**Predicted Effects of Paratope Edits in a Nanobody Against a Roseibium Immunity Protein 8**

A loop tryptophan is the most distinctive residue of this site, touched in the starting design by both CDR2 and CDR3 of the binder. Around it the target offers a glycine-containing loop, a strand edge with nonpolar and threonine side chains, several basic residues and an acidic loop near the C-terminus. The target is immunity protein 8 of a polymorphic toxin system from Roseibium, possibly one domain of a longer protein. The binder is a nanobody. Every structure and binding effect reported here was computed, and none was measured.

Target sequence: MTGKLYVVRWEFSYAGNGFQPIFDIREIPPADDLTMLARLTINDTGKFYGDDFGITILCGRDRYNVRQSGKQKASWKFIKCERFDPDEVEAQILALVDRCASDRFEQWMDCLRKHFNWEYEGMKPAPY
Starting binder sequence: QVQLQESGGGLVQAGGSLRLSCAASGSDFTPDVMGWYRQAPGKQRELVAHSFLGDITNYADSVKGRFTISRDNAKNTVYLQMNSLKPEDTAVYYCNAKEYYNQFLKYNYWGQGTQVTVSS

A model of the two together, with the target as the first chain:
């Protein structure tokens, strides 16, 4: 294992609060059923800039009620949980990020794009 | 440009019912979140109900059990069935739609609002 990845910014929003941004997962109470969007800024330097990645957490019954909008730039990525526990969800996210660690940019970027939705995945240049 | 058109508001006596509709223009528009907010005079706008990714619904505690959100994806329309209306439900009701790219909020659309007045 070589290199290290840092999540330098966390942003969450969840269905129960109308998707208003939250920057500390522990502000979201434990719950049996929850749908939450997580946005991560990730880099290999620890500085406060980098690439942005998304993942959606589906807990409880929400694991089975999801239906994508039909618009596709990339497939949505999910973590599914029996119930929402903020400490366990944070640990699962960090484990996915740490699994992608490499001292080569192309390798960790490609790995992160497999497990998360890169903000610019599948975007084309603006038309003329 | 996406436009949201609300309808179904009006005056109703306490205990009555209304059904709000919100239609989104454009056959290609399939928002990831559609829902309703309301704003009473002198108060902040608050979430009433929304539908996320089709079947995941959430309600404000004050309306739970009385209001039901539903969605017709073929018509790009969301409905709010409001039963057992109370004077405190009096507000302007706004339709909201959110569209995400790669799980990032790209567009956040609002309607013009429809007045609901519940008389005692």
């Amino acid at each position: 294992m070589t290199g290290k990845l840092y999540v330098v910014r966390w942003e969450f929003s969840y269905a129960g609060n109308g998707f208003q941004p939250i920057f500390d997962i522990r502000e979201i109470p434990p719950a049996d059923d929850l749908t939450m969007l997580a946005r991560l800024t990730i880099n290999d330097t620890g500085k406060f800039y980098g690439d942005d990645f998304g993942i959606t957490i589906l807990c409880g019954r929400d694991r089975y009620n999801v239906r994508q909008s039909g618009k596709q730039k990339a497939s949505w990525k999910f973590i599914k949980c029996e119930r929402f526990d903020p400490d366990e969800v944070e640990a699962q996210i960090l484990a996915l990020v740490d699994r992608c660690a490499s001292d080569r940019f192309e390798q960790w970027m490609d790995c992160l794009r497999k497990h998360f939705n890169w903000e610019y995945e599948g975007m084309k240049p603006a038309p003329y | 440009q996406v436009q949201l058109q609300e309808s179904g508001g009006g005056l109703v006596q306490a205990g009555g019912s209304l059904r709000l509709s919100c239609a989104a223009s454009g056959s290609d528009f399939t928002p990831d979140v559609m829902g309703w907010y309301r704003q009473a005079p002198g108060k902040q706008r608050e979430l009433v109900a929304h539908s996320f990714l089709g079947d995941i619904t959430n309600y404000a505690d004050s309306v739970k059990g009385r209001f039901t959100i539903s969605r017709d994806n073929a018509k790009n329309t969301v409905y709010l069935q409001m039963n057992s209306l109370k004077p405190e439900d009096t507000a302007v009701y706004y339709c909201n739609a959110k569209e995400y790219y790669n799980q990032f909020l790209k567009y956040n659309y609002w309607g013009q609002g429809t007045q609901v007045t519940v008389s005692s």

Numbering is sequential along each chain, not an antibody scheme. The tryptophan is W76 of the target. Each round tested one or more edits on the running best, the most favorably predicted design so far, and only edits predicted to improve on it were carried forward.

1. Round 1 tested Q103P in CDR3. Q103 of the binder packed on the target's G54, I55, W76 and N117, and its side chain hydrogen-bonded to T56, to N117 and to the backbone of T56 and K77. The predicted effect of Q103P on binding, judged against the running best, was a large reduction, and the starting design remained the running best. P103 could not be placed reliably, so its contacts are unknown. A likely reason is proline's rigid ring, which restricts the backbone of the loop.

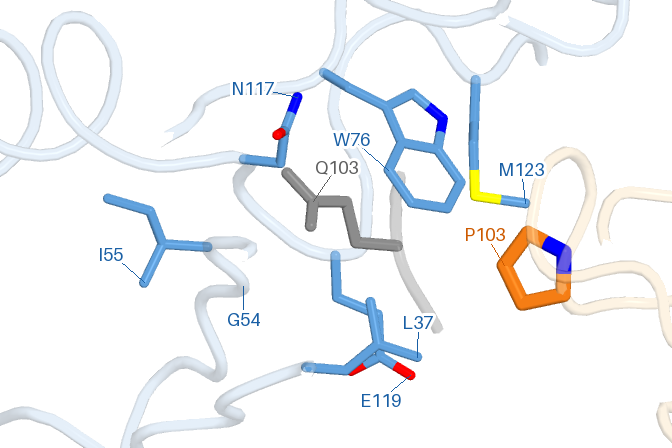
Q103P laid onto the earlier design's pose, with the old side chain in gray, the new one in orange and target residues, including G54, I55, W76 and N117, in blue. In every panel, a dashed line is a polar contact in that particular model; the text counts only contacts that most of the models share.

2. Round 2 tested Y101K, also in CDR3. Y101 of the binder had no steady contact with the target. In this model, Y101K appeared to leave the binder no better or worse at binding the target, and the edit was not kept. K101 came only marginally close to the target's E121 and M123. Lysine's positive charge could in principle suit E121, but so slight an approach probably adds little.

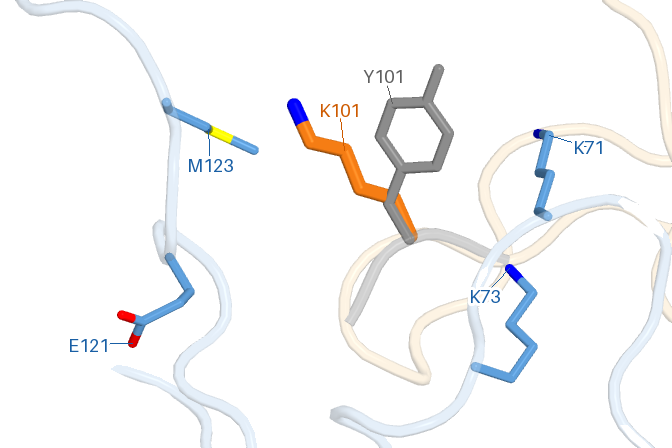
Y101K near the target's K71, K73, E121 and M123.

3. Round 3 tested N58W in CDR2. N58 of the binder packed on A15, in the target's glycine-containing loop. Binding-wise, the N58W variant was predicted to be improved, and it became the running best. W58 packed on both A15 and G16. Elsewhere, the binder's F52 gained T56, D55 gained R67, and the K98 side chain gained a hydrogen bond to the backbone of G18. L53 lost its backbone pairing with R67, and I56 lost T35. The larger aromatic surface of tryptophan plausibly covers this loop of small residues better than asparagine did.

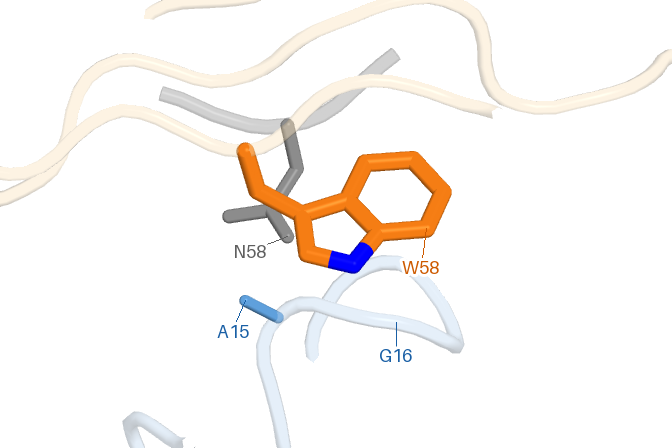
N58W against the target's A15 and G16.

4. Round 4 tested Q103V. In the running best, Q103 packed on the target's I55, W76 and N117 and kept the side-chain hydrogen bonds described in round 1. The model suggested that Q103V likely made the binder, relative to the running best, neither tighter nor looser, so Q103 stayed. V103 packed on G54, W76 and N117 but gave up all those side-chain hydrogen bonds, while L53 of the binder regained its backbone pairing with R67. Valine's nonpolar surface may compensate for the lost polar contacts.

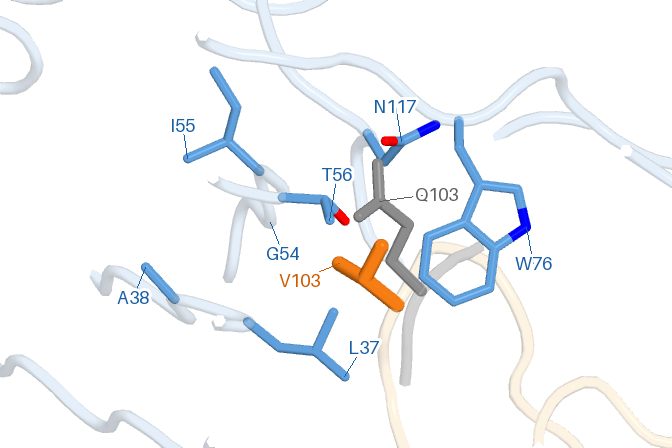
Q103V among the target's L37, A38, G54, I55, T56, W76 and N117.

5. Round 5 tested K98Q/Y101R/Q103V, all in CDR3. The K98 side chain hydrogen-bonded to the backbone of the target's G18 and packed on F19. The Y101 side chain now hydrogen-bonded to the backbone of E121 and packed on M123, and Q103 was as in round 4. Logged K98Q/Y101R/Q103V. Predicted affinity for the target: improved. All three edits were carried forward. Q98 kept the hydrogen bond to G18, R101 kept only the packing on M123, and V103 packed on L37, G54, W76 and N117 while its backbone hydrogen-bonded to R39. Q103V alone had been neutral, so the gain may come from the other edits or from the combination; the contacts do not settle which.

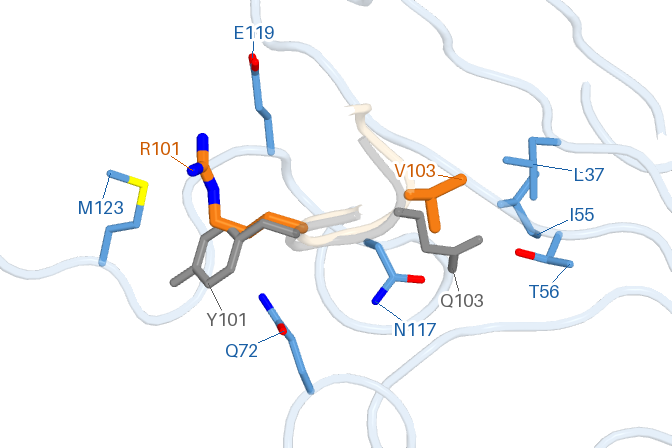
Q103V and Y101R with the target's L37, I55, T56, Q72, N117, E119 and M123.

6. Round 6 tested L53S/D55E/N102R, the first two in CDR2 and the third in CDR3. L53 of the binder packed on the target's V66, K73 and F78. D55 packed on N65 and R67 and formed a salt bridge with R67. N102 packed on E119, and its side chain hydrogen-bonded to the backbone of W118, E119 and E121. The L53S/D55E/N102R variant was predicted to show far weaker binding than the running best, which stayed in place. None of the three new side chains had a dependable modelled position. Arginine is much larger than asparagine and may not fit the same hydrogen bonds, but with three edits together the blame cannot be assigned.

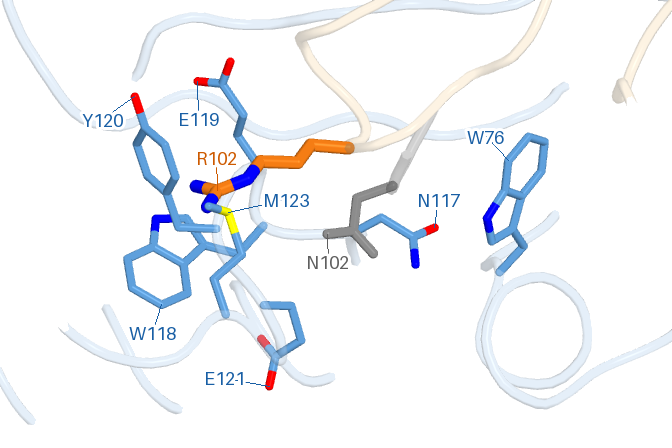
N102R laid onto the earlier design's pose, near the target's W76, N117, W118, E119, Y120, E121 and M123.

7. Round 7 tested V103P. V103 of the binder packed on the target's L37, G54, W76 and N117, and its backbone hydrogen-bonded to R39. The predicted effect of V103P on binding, judged against the running best, was again a large reduction, and V103 was retained. P103 had no trustworthy placement, so its contacts cannot be described. As in round 1, the rigid proline ring probably disturbs the loop, this time where the backbone itself contacts the target.

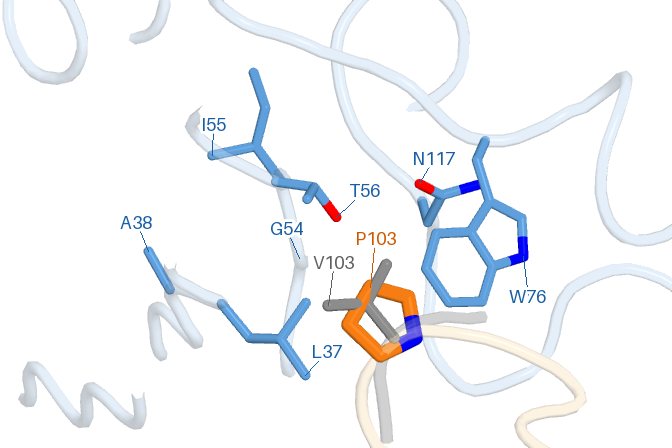
V103P among the target's L37, A38, G54, I55, T56, W76 and N117.

8. Round 8 tested L53I in CDR2. L53 of the binder packed on the target's V66, K73 and F78. In this model, L53I appeared to leave the binder no better or worse at binding the target, and L53 was kept. I53 made only a faint contact with K73. The two side chains are similar in size and both nonpolar, yet the thinner contact would have suggested some loss, so the contacts do not fully explain the result.

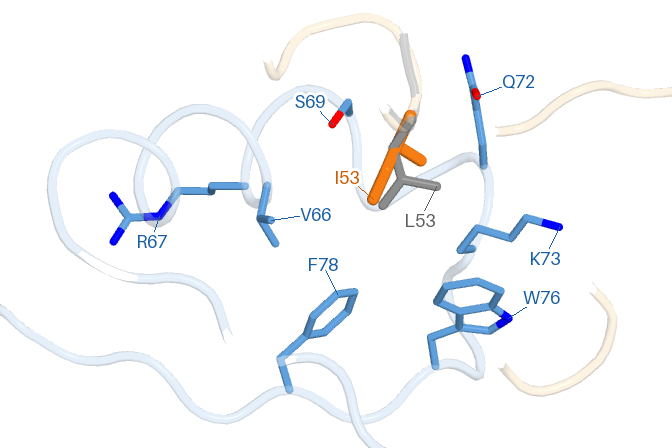
L53I near the target's V66, R67, S69, Q72, K73, W76 and F78.

9. Round 9 tested Q98K, which restored the starting residue at this CDR3 position. The Q98 side chain hydrogen-bonded to the backbone of the target's G18. Binding-wise, the Q98K variant was predicted to be impaired, and Q98 stayed. K98 only grazed G18 and F19, without the hydrogen bond. The binder's H50 lost its contacts with A15, and D32 moved its packing from K73 to W76, while R101 gained a side-chain hydrogen bond to the backbone of E121. The lost polar contacts with the loop at A15 and G18 are the likeliest reason. The result also suggests that K98Q contributed to the gain in round 5.

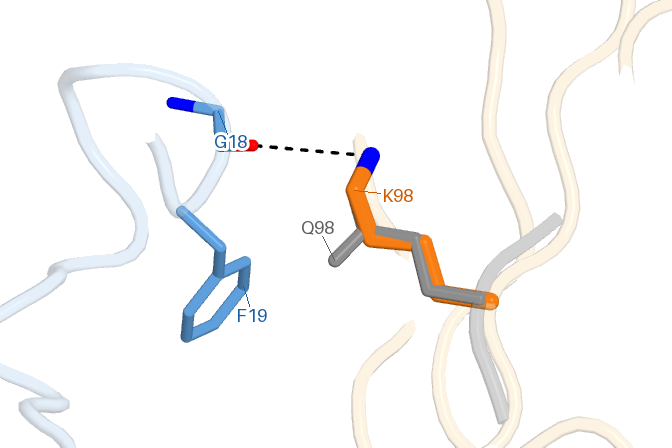
Q98K beside the target's G18 and F19.

10. Round 10 tested D32T/F52L/D55Q, the first in CDR1 and the others in CDR2. D32 of the binder packed on the target's K73 and formed a salt bridge with it. F52 packed on F19, T35, L37, T56 and W76. D55 packed on N65 and R67 and formed a salt bridge with R67. The model indicated that D32T/F52L/D55Q likely made the binder, relative to the running best, a much looser binder, and none of the edits was kept. T32 hydrogen-bonded to Q72 and packed on W76, and L52 kept only W76. Q55 packed on V66, R67 and K73, and its side chain hydrogen-bonded to the backbone of R67. H50 lost A15, Y100 lost W76, and I56 gained T35. Replacing an aromatic ring with a smaller leucine may account for part of the loss, but the edits were not separated.

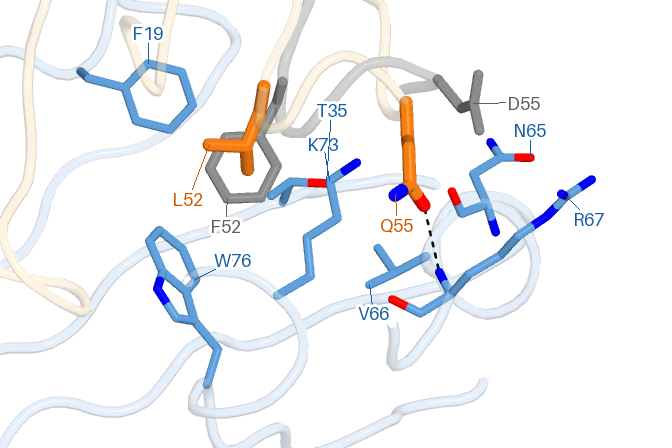
F52L and D55Q with the target's F19, T35, N65, V66, R67, K73 and W76.

11. Round 11 tested D32E in CDR1. D32 of the binder packed on the target's K73 and held a salt bridge with it. Logged D32E. Predicted affinity for the target: maintained. The running best kept D32. E32 preserved the salt bridge and packed on W76 instead. Both residues carry a negative charge, which probably explains why the longer side chain was tolerated.

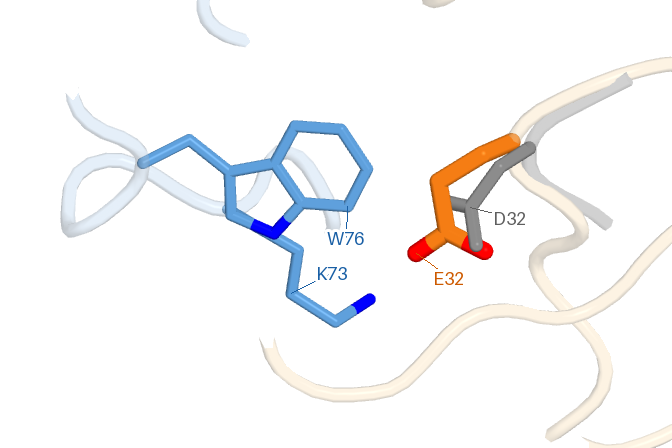
D32E facing the target's K73 and W76.

12. Round 12 tested H50N in CDR2. The H50 side chain hydrogen-bonded to the backbone of the target's A15 and packed on A15 and F19. The H50N variant was predicted to show stronger binding than the running best, and it took that place. N50 kept the hydrogen bond to A15 but lost the packing. Asparagine is smaller and still polar, which fits the retained bond, but the contacts do not explain why binding was predicted to improve.

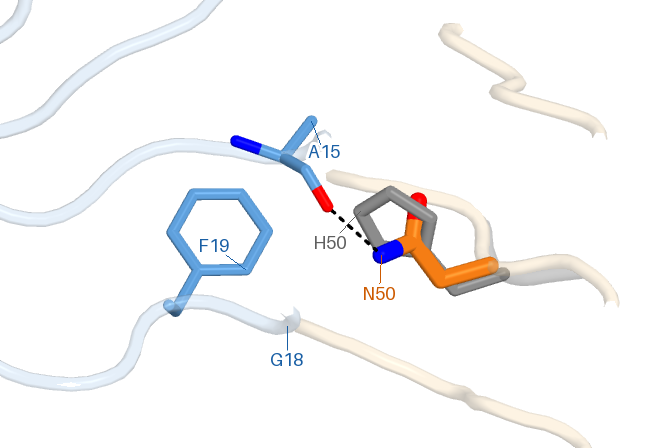
H50N near the target's A15, G18 and F19.

13. Round 13 tested V103Y. V103 of the binder had the packing and backbone hydrogen bond described in round 7. The predicted effect of V103Y on binding, judged against the running best, was neutral, and V103 stayed. Y103 kept those contacts, added packing on I55, and gained side-chain hydrogen bonds to T56 and to the backbone of T56 and K77. However, R101 of the binder now lay close to the like-charged K73 and lost M123. N102 exchanged its bond to the W118 backbone for one to N117, and D32 lost its packing on K73. These losses may offset tyrosine's added contacts.

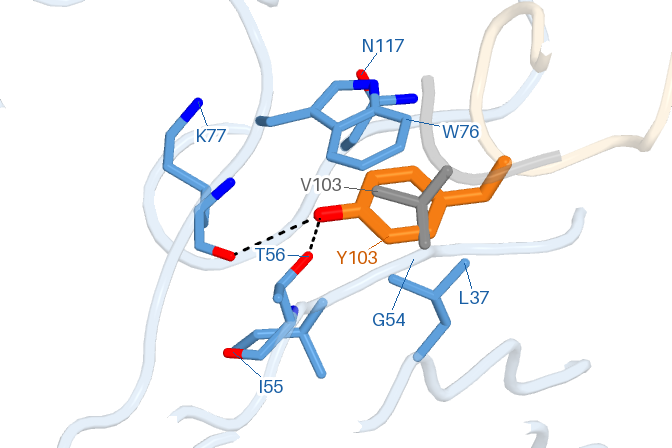
V103Y among the target's L37, G54, I55, T56, W76, K77 and N117.

14. Round 14 tested I56L in CDR2. I56 of the binder packed on the target's L58, D62, N65 and V66. In this model, I56L appeared to leave the binder no better or worse at binding the target, and I56 was kept. L56 held D62, N65 and V66 but lost L58. T30 of the binder gained K71, while D32 lost its packing on K73. The two residues are close in size and equally nonpolar, which likely explains the small effect.

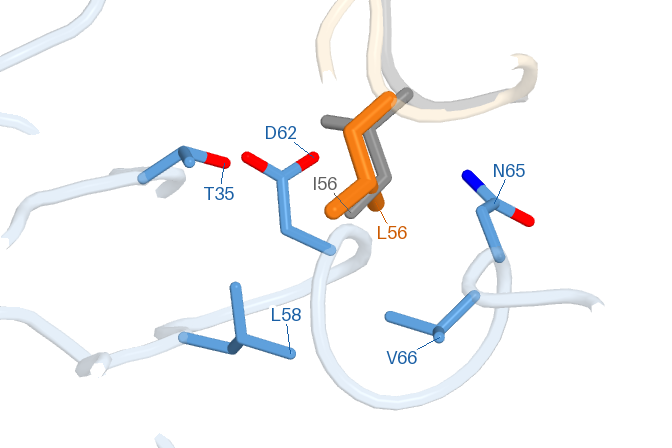
I56L near the target's T35, L58, D62, N65 and V66.

15. Round 15 tested D55Y in CDR2. D55 of the binder packed on the target's R67 and formed a salt bridge with it. Binding-wise, the D55Y variant was predicted to be unchanged, and D55 was retained. Y55 gave up the salt bridge and packed on N65, V66 and S69, while I56 lost V66. The broader aromatic surface may make up for the lost charge pairing.

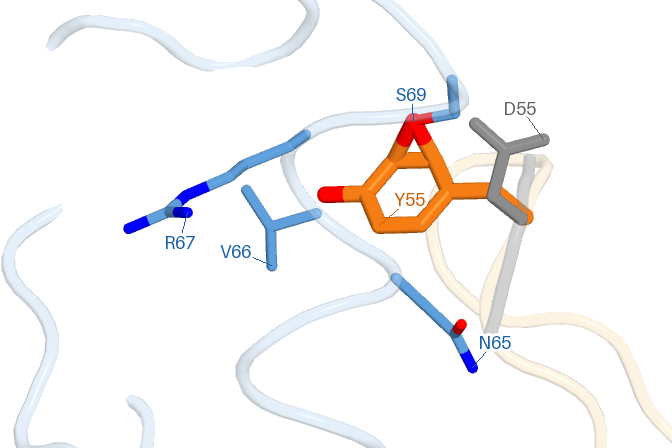
D55Y near the target's N65, V66, R67 and S69.

The overall best was the design from round 12, which carries H50N/N58W/K98Q/Y101R/Q103V relative to the start. It was predicted to bind far better than the starting design, with a confidently modelled interface.

Final binder sequence: QVQLQESGGGLVQAGGSLRLSCAASGSDFTPDVMGWYRQAPGKQRELVANSFLGDITWYADSVKGRFTISRDNAKNTVYLQMNSLKPEDTAVYYCNAQEYRNVFLKYNYWGQGTQVTVSS

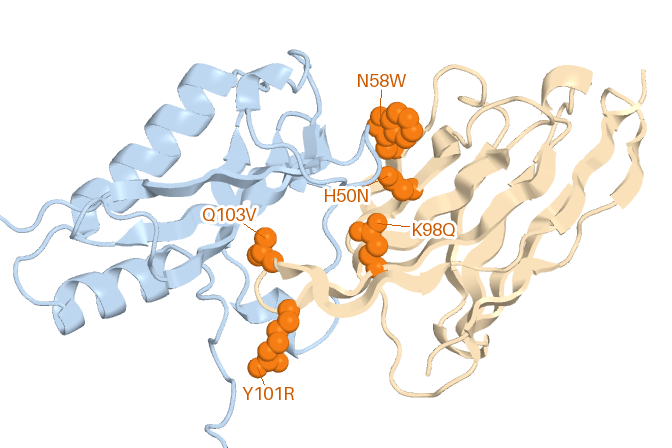
The whole final complex, with the target in pale blue, the binder in pale orange and the side chains that differ from the start as orange spheres.

For this target, the predictions favor a binder that covers the loop around A15, G16 and G18 with a large aromatic residue at position 58 and uncharged polar side chains at 50 and 98. W58 and N50 were each favored when tested alone, and Q98 was favored over lysine.

Position 103, against L37, G54 and W76, accepted glutamine, valine or tyrosine, so it does not seem to demand one kind of side chain. Proline should be avoided there, since it was predicted to be strongly harmful in both backgrounds tested.

Beside the basic residues, an acidic side chain at position 32 suits K73, and aspartate and glutamate appeared equivalent. At position 55, D55 pairs with R67, yet tyrosine was predicted to do as well, so that salt bridge seems replaceable. Nonpolar residues serve at 53 and 56, where leucine and isoleucine were interchangeable.

F52, whose contacts include F19 and W76, and N102, which hydrogen-bonds to the backbone of the acidic loop, are best left alone. The evidence for both is weaker, because F52L and N102R were tested only alongside other edits. For the same reason, the value of R101 remains open.